Scientist: The target is a periplasmic heavy metal sensor from Piscinibacter gummiphilus, possibly just one domain of it, and the binder is a nanobody.

The target sequence is: MALAVGLATGCSAWRHTPEQKMAHELQALQQAVPQHVTDPARAARLSEAIRGLDTDLTEFRREFTTMREDLRAANARPDVTRPELEQLIDGYDTRRKALRTRVLARHAEMIAATTADEWAALAKHERKALSAAME

The starting nanobody is: QVQLQESGGGLVQAGGSLRLSCAASGSTFSILLMGWYRQAPGKEREFVAGILSDGITLYADSVKGRFTISRDNDTVYLQMNSLKPEDTAVYYCAADVESPAGSGVFLMYWGQGTQVTVSS

Predicted complex (target, then binder):
């Protein structure tokens, strides 16, 4: 009977997938923009950077999952060669590096669009979204 | 831990030039962006210019075309030309550092600031 109580409390938001946590924080970040950034031009630039970050992180999650599946499948083949595995890993690494570069550019755009105080109030949402993306 | 040391501030007449320098030391791994903010009396600390680790530069609209940011290793320079009285502020070097590398956690480190005063 104690397990039933624990199961009921265990159905909370704590069980969200990484993708759901990421989306939640990016939405919260977008909603916080007009609460902290009063200049319309800077607010628009910030919102556009957040949309770009959302796109890039969504692509990152999809690519990461796909590459894990591809590596598992290749490694399971009895005829796979070391060069084939190395080429697949290198391709993944190249795409991951390119995607990380885009994410960092979005981060820099957000920094450039905000005052120090404005960004300090918003940064937690970005941090949580990026953390979720890495789960 | 990143430490930042600014130099090059001072008093200059309108139309003049100044060159600010900022040297980063300590654990400088994964510095994403180094750059400058400024704070005039009664105003928030605003972004001025920054340079990313890959060399891409960013400028506030108010300084575009007059200020040039550049980087040599862990030292960043801000060449400020055609200075106006409105540029009068304390200029702070800033470093945006990903800690630990690849984690997506960013920390901003600040210098102590250097005064720039542009007289009429």
């Amino acid at each position: 009977m104690a397990l039933a109580v624990g199961l009921a409390t265990g159905c909370s938001a704590w069980r969200h997938t990484p993708e759901q946590k990421m989306a939640h924080e990016l939405q919260a970040l977008q909603q916080a923009v007009p609460q902290h950034v009063t200049d319309p031009a800077r607010a628009a630039r910030l919102s556009e950077a957040i949309r770009g970050l959302d796109t890039d992180l969504t692509e990152f999650r999809r690519e990461f999952t796909t590459m894990r599946e591809d590596l598992r499948a290749a490694n399971a083949r009895p005829d796979v060669t070391r060069p084939e595995l190395e080429q697949l890993i290198d391709g993944y690494d190249t795409r991951r590096k390119a995607l990380r570069t885009r994410v960092l550019a979005r981060h820099a755009e957000m920094i450039a669009a905000t005052t120090a105080d404005e960004w300090a109030a918003l940064a937690k949402h970005e941090r949580k979204a990026l953390s979720a993306a890495m789960e | 831990q990143v430490q930042l040391q600014e130099s090059g501030g001072g008093l200059v007449q309108a139309g003049g030039s100044l060159r600010l320098s900022c040297a980063a030391s300590g654990s400088t791994f994964s510095i994403l962006l180094m750059g400058w903010y400024r704070q005039a009396p009664g105003k928030e600390r605003e972004f001025v210019a920054g340079i990313l680790s890959d060399g891409i530069t960013l400028y506030a609209d108010s300084v575009k075309g007059r200020f040039t940011i550049s980087r040599d290793n862990d030292t960043v320079y801000l060449q400020m030309n055609s200075l106006k009285p409105e540029d009068t502020a304390v200029y702070y070097c800033a470093a945006d550092v990903e800690s630990p590398a690849g984690s997506g956690v960013f920390l901003m480190y600040w210098g102590q600031g250097t005064q720039v005063t542009v007289s009429s």

Numbering runs sequentially along each chain, without an antibody scheme. Where is the site?

Colleague: It is mostly helical, covering target Arg100 to Glu118, with Thr114 and Thr115 in a loop, plus target Arg45, Arg127, Leu130 and Met134. All structures and effects here are computed predictions, judged at the interface rather than measured. Each mutant is compared with the reference, the best design so far.

Scientist: Take binder Leu32→Phe with Ala101→Gly. Leu32, in CDR1, rests against target Leu104 and His107, while Ala101, in CDR3, has no stable contact. Is the pair likely to hurt the interaction?

Colleague: Yes, it likely hurts badly, so the starting design stays. The mutant cannot be placed reliably on the target, leaving no contacts to explain why or to implicate either mutation.

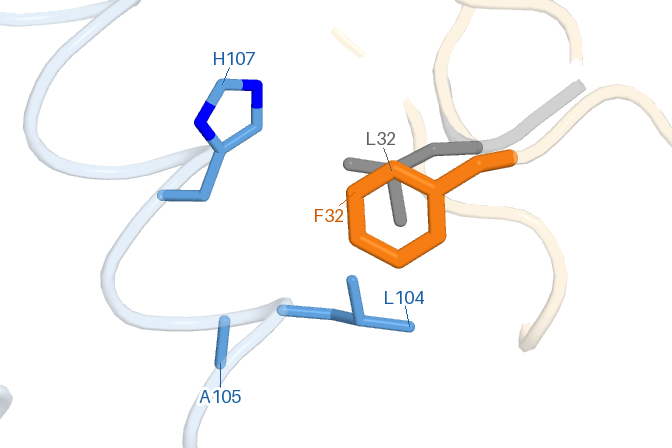
Leu32→Phe near target Leu104, Ala105 and His107, overlaid on the earlier pose, with the old side chain gray, the new orange and target residues blue. Each close-up shows one of several predicted models, with close polar atoms joined by dashes; the description keeps to bonds found in a majority of the models.

Scientist: In CDR3, Asp96 hydrogen-bonds to target His107 and Ser103 grazes target Met134. Should Asp96→Tyr with Ser103→Leu go into affinity maturation?

Colleague: No, it seems to undermine predicted binding severely. No dependable pose emerges. Replacing a compact hydrogen-bond partner with a bulky ring could be responsible, but the mutations aren't separated.

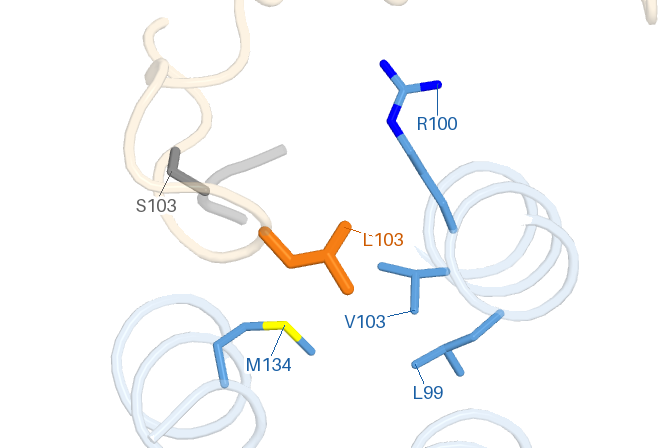
Ser103→Leu with target Leu99, Arg100, Val103 and Met134.

Scientist: In CDR2, Leu52 lies against target Ala108, and Ile56 has no lasting contact. Does the Leu52→Ile, Ile56→Arg mutant bind less or more avidly than the reference?

Colleague: More avidly, by prediction, and it becomes the reference. Ile52 touches target Leu104 as well as Ala108, and Arg56 forms a salt bridge with target Glu109. Binder Ser103 settles against Met134, while Leu32 loses His107. Pairing opposite charges and extending nonpolar packing could both contribute.

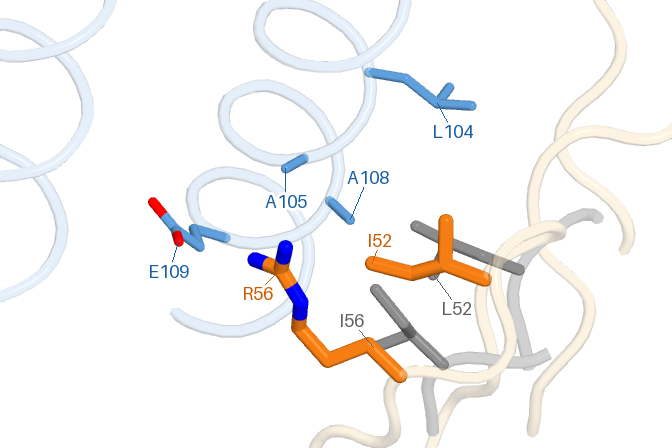
Leu52→Ile and Ile56→Arg with target Leu104, Ala105, Ala108 and Glu109.

Scientist: Leu58, in CDR2, contacts target Ala108 and Ala112; Phe106, in CDR3, contacts target Leu104, His107 and Leu130. Does Leu58→Phe with Phe106→Trp improve affinity?

Colleague: No, predicted affinity is about steady, and the reference stays. Phe58 trades Ala112 for Glu109, and Trp106 lets go of Leu104. Binder Ile52 loses Ala108, and Ser103 loses Met134. The larger rings apparently fit without adding anything overall.

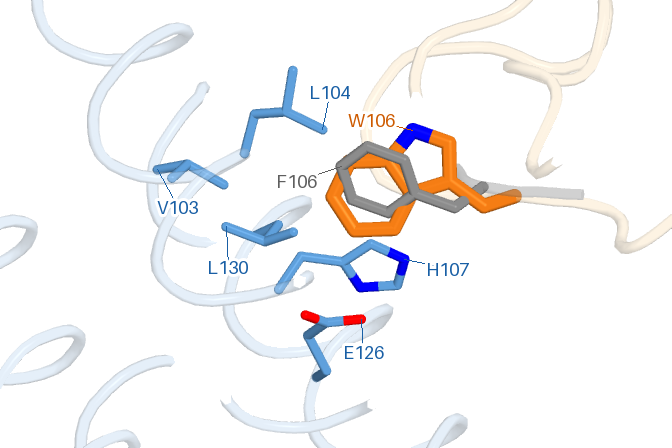
Phe106→Trp with target Val103, Leu104, His107, Glu126 and Leu130.

Scientist: Neither Asp54 in CDR2 nor Ala101 touches the target consistently. Which direction does binding move with Asp54→Asn and Ala101→Gly?

Colleague: Upward in the prediction, so both are carried forward. Asn54 just brushes target Thr101, and Gly101 still has no steady partner. Binder Leu32 regains His107 and Arg56 now also lies against Glu109, while Ser103 leaves Met134. These contacts explain little; removing a charge or freeing the loop backbone might help indirectly.

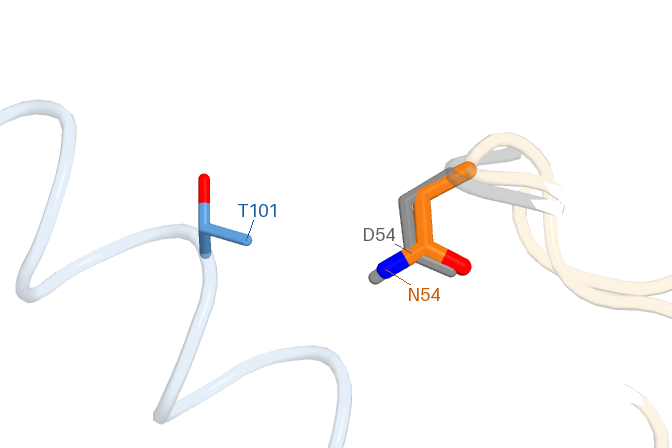
Asp54→Asn with target Thr101.

Scientist: With Asn54 only skimming target Thr101, is Asn54→His likely to hurt?

Colleague: Yes, it likely does, and Asn54 stays. His54 makes fuller contact with Thr101, and binder Phe106 picks up target Glu126 and Leu130, but Leu32 loses His107. The ring may nudge the binder off its seat on the central helix. More contact need not mean a better fit.

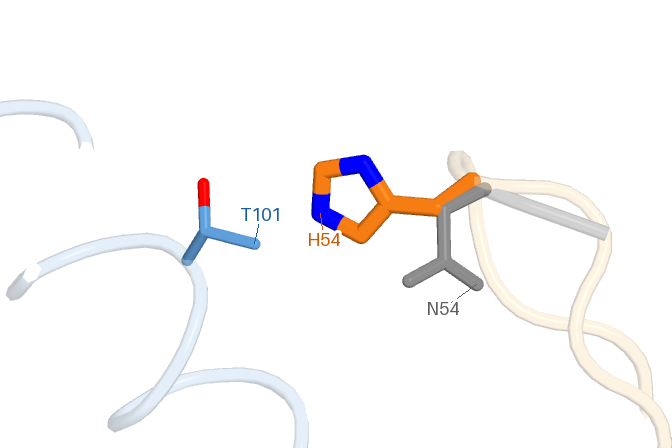
Asn54→His with target Thr101.

Scientist: Leu58 covers target Ala108 and Ala112, and Met108, in CDR3, leans on target Ile111. Should Leu58→Arg with Met108→Tyr go into maturation?

Colleague: No, predicted binding falls sharply, with no trustworthy arrangement of the complex. A charge over small nonpolar residues may be costly, as may a rigid ring replacing flexible methionine.

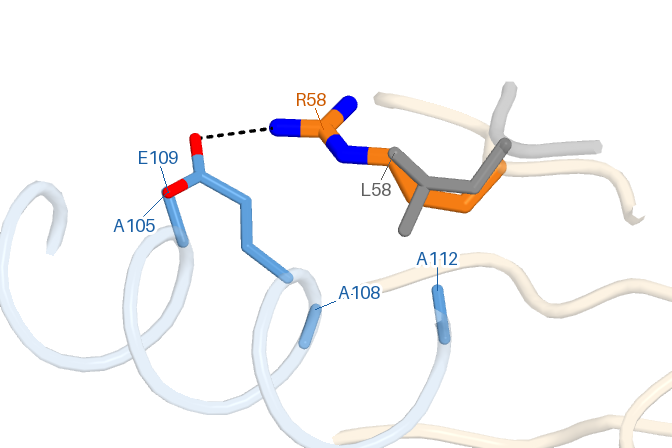
Leu58→Arg with target Ala105, Ala108, Glu109 and Ala112.

Scientist: Val105, in CDR3, sits against target Arg127. Does the Val105→Ile mutant bind less or more avidly?

Colleague: About equally, as modelled, so Val105 remains. Isoleucine meets the same arginine, and its extra carbon apparently finds nothing useful to cover.

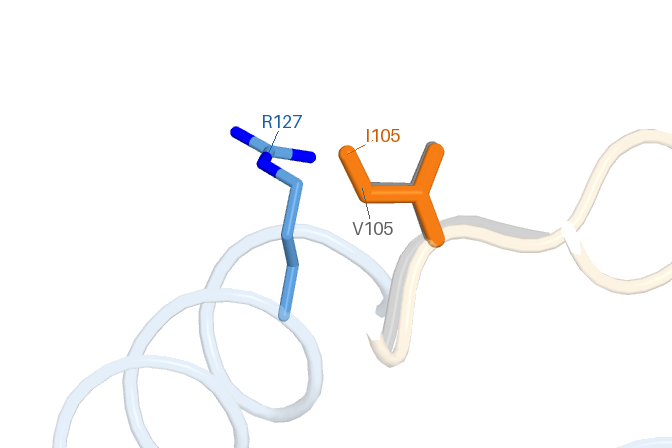
Val105→Ile with target Arg127.

Scientist: Leu33, in CDR1, lightly touches target Ala108, and Gly104, in CDR3, grazes target Arg127 and Leu130. Does Leu33→Tyr with Gly104→Phe improve affinity?

Colleague: No, predicted affinity drops steeply, and neither is kept. Tyr33 only brushes Ala108 and Ile111, while Phe104 reaches target Arg100, Val103, Leu130 and Met134. Binder Phe106 gains Leu130, but Leu32 loses His107 and Val105 loses Arg127. The added bulk may displace existing packing, though either mutation could be responsible.

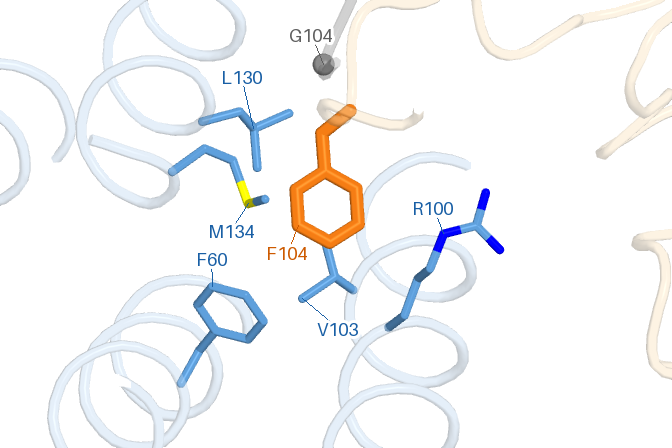
Gly104→Phe with target Phe60, Arg100, Val103, Leu130 and Met134.

Scientist: Leu58 lies over target Ala108 and Ala112, and Phe106 over target Leu104 and His107. Which way does binding move with Leu58→Gly and Phe106→Leu?

Colleague: Far downward in the prediction, so the reference holds. The binder finds no well-defined position. Both mutations remove nonpolar surface, plausibly leaving gaps along the helix.

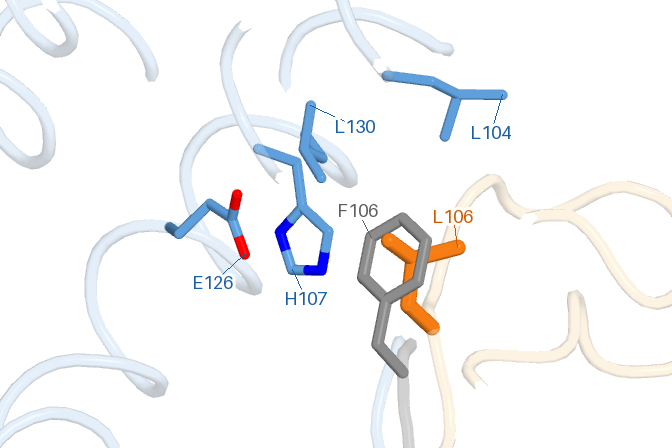
Phe106→Leu with target Leu104, His107, Glu126 and Leu130.

Scientist: Starting from that same Phe106, and Met108 on target Ile111, is Phe106→Glu with Met108→Phe likely to hurt?

Colleague: Yes, it likely hurts a great deal, and both are dropped. The modelled placement is too uncertain for reading contacts. Burying a carboxylate beside target Leu104 would be expensive, though the ring at binder position 108 may also fit poorly.

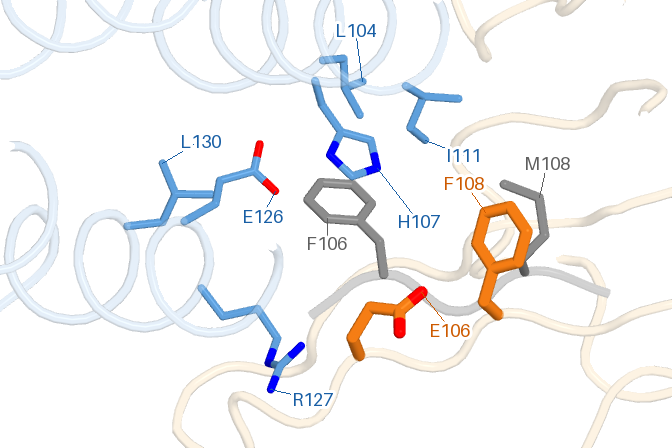
Phe106→Glu and Met108→Phe with target Leu104, His107, Ile111, Glu126, Arg127 and Leu130.

Scientist: Ser103 currently has no regular partner on the target. Should Ser103→Gly go into maturation?

Colleague: It's optional; predicted binding seems essentially unaffected, and the reference keeps serine. Gly103 makes only glancing contact with target Arg127 and Ser131, suggesting that the serine side chain contributes little.

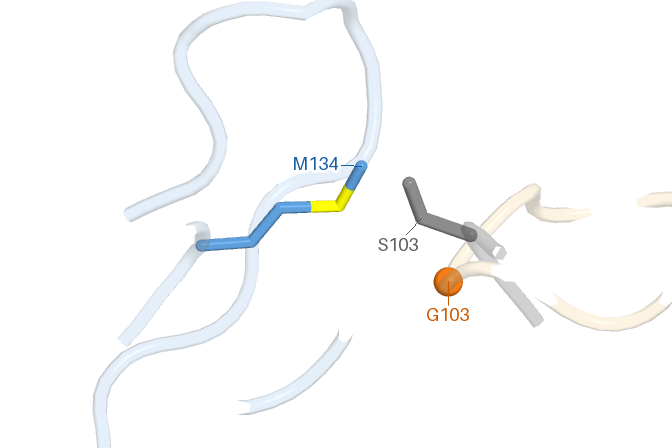
Ser103→Gly with target Met134.

Scientist: Leu32 touches target Leu104 and His107 in this reference. Does a mutant with only Leu32→Phe bind less or more avidly?

Colleague: More avidly, in the prediction, making it the new reference. Phe32 keeps those partners and adds target Ala108. Binder Phe47 gains Ile111 and Leu58 gains Glu109, while Ile52 loses Ala108. The ring probably covers this helical face more fully.

That benefit seems to depend on context. Phe32 and Gly101 fare badly together in the starting design, yet coexist here, alongside Ile52, Asn54 and Arg56. The contacts don't reveal why.

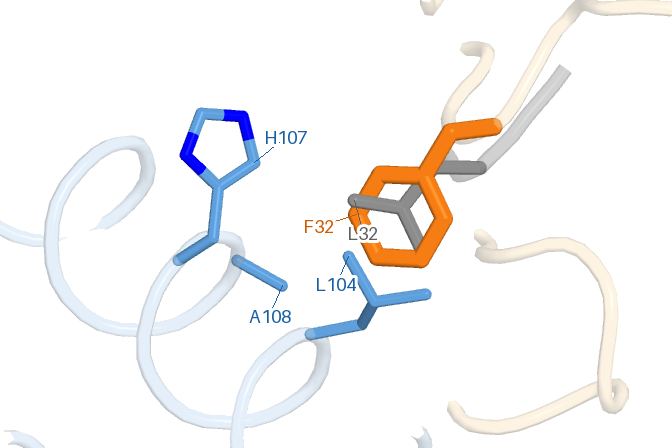
Leu32→Phe with target Leu104, His107 and Ala108.

Scientist: Phe32 now spans target Leu104, His107 and Ala108, and Leu33 rests on Ala108. Does Phe32→Val with Leu33→Tyr improve affinity?

Colleague: No, predicted affinity drops, and the reference stands. Val32 retains only Leu104, and Tyr33 shifts to target Ile111. Binder Asp96 gains packing against His107 and Phe106 against Leu130, but Phe47 and Asp96 lose Ile111, and Tyr37 loses Ala116. Valine may be too short, and tyrosine may crowd its neighbours away from Ile111.

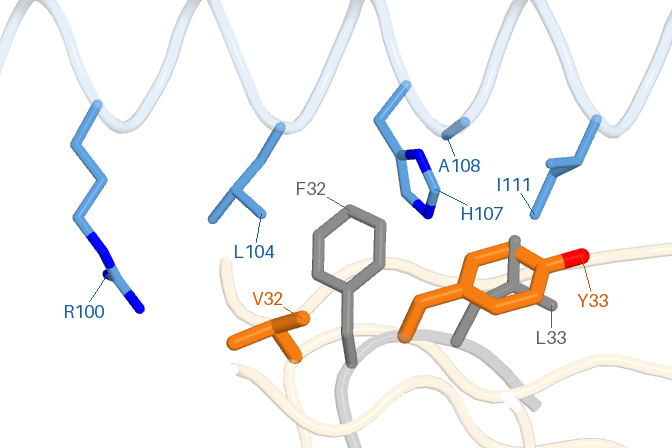
Phe32→Val and Leu33→Tyr with target Arg100, Leu104, His107, Ala108 and Ile111.

Scientist: With Leu33 on target Ala108, and Phe106 on target Leu104 and His107, where does binding go with Leu33→Asp and Phe106→Tyr?

Colleague: Sharply downward, as computed, so neither is adopted. No convincing pose results. Both add polar groups at largely nonpolar contacts, where shedding water could be costly, but I can't apportion the effect.

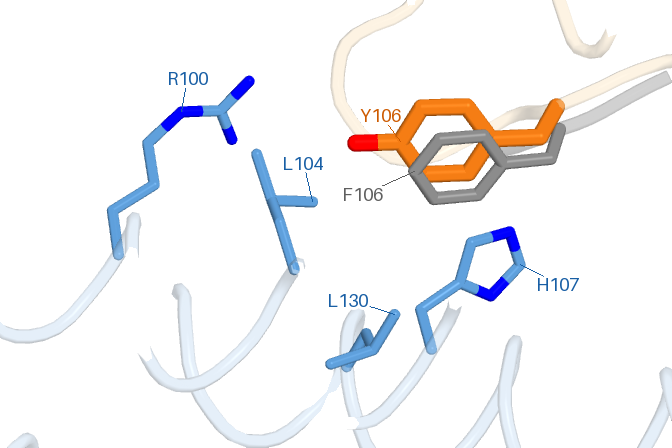
Phe106→Tyr near target Arg100, Leu104, His107 and Leu130, overlaid on the earlier pose.

Scientist: Gly104 makes faint contact with target Leu130 and Met134. Is Gly104→Ile likely to hurt?

Colleague: Yes, it likely hurts substantially, and glycine stays. Ile104 settles against Leu130, but binder Arg56 and Leu58 lose their packing on Glu109, and Asp96 loses Ile111. Together with the Phe104 mutant, this suggests the loop needs glycine's small size or backbone freedom.

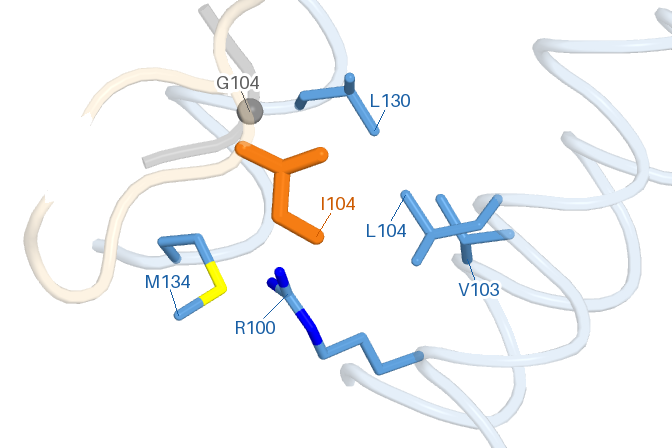
Gly104→Ile with target Arg100, Val103, Leu104, Leu130 and Met134.

Scientist: Which design is best overall?

Colleague: The one carrying Leu32→Phe, Leu52→Ile, Asp54→Asn, Ile56→Arg and Ala101→Gly. It is predicted to bind far better than the start, with a confidently modelled interface.

Its sequence is: QVQLQESGGGLVQAGGSLRLSCAASGSTFSIFLMGWYRQAPGKEREFVAGIISNGRTLYADSVKGRFTISRDNDTVYLQMNSLKPEDTAVYYCAADVESPGGSGVFLMYWGQGTQVTVSS

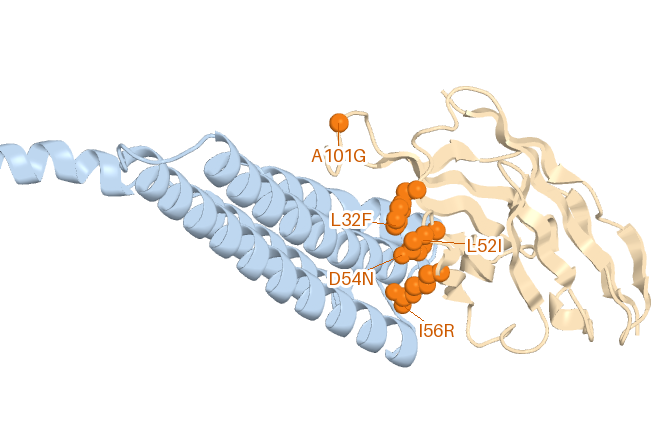
The whole final complex, with the target pale blue, the binder pale orange and side chains that differ from the start as orange spheres.

Scientist: What does this target want from a binder?

Colleague: The predictions favor well-fitted nonpolar packing along its helix: aromatic rings at binder 32 and 106 over target Leu104 and His107, Leu33 and Leu58 over Ala108, and Met108 and Phe47 against Ile111. Phe32 is the only gain isolated to one mutation, and it depends on the background.

Around that core, the favored design has complementary polar partners: binder Arg56 with target Glu109, Asp96 with His107, and Glu98 with Arg100. Its framework contributes too, though untested by mutation. Binder Glu44 hydrogen-bonds to target Thr115, binder Arg45 to the backbone of Ala116, and Asp61 pairs with the target's Arg45.

Conservative changes at binder 103 and 105 appear neutral. The predictions favor keeping Gly104, and Asn54 over histidine. On the less certain evidence of paired mutations, they argue against charges at binder 33, 58 or 106, shrinking 32, 58 or 106, and rings at 33, 96 or 108.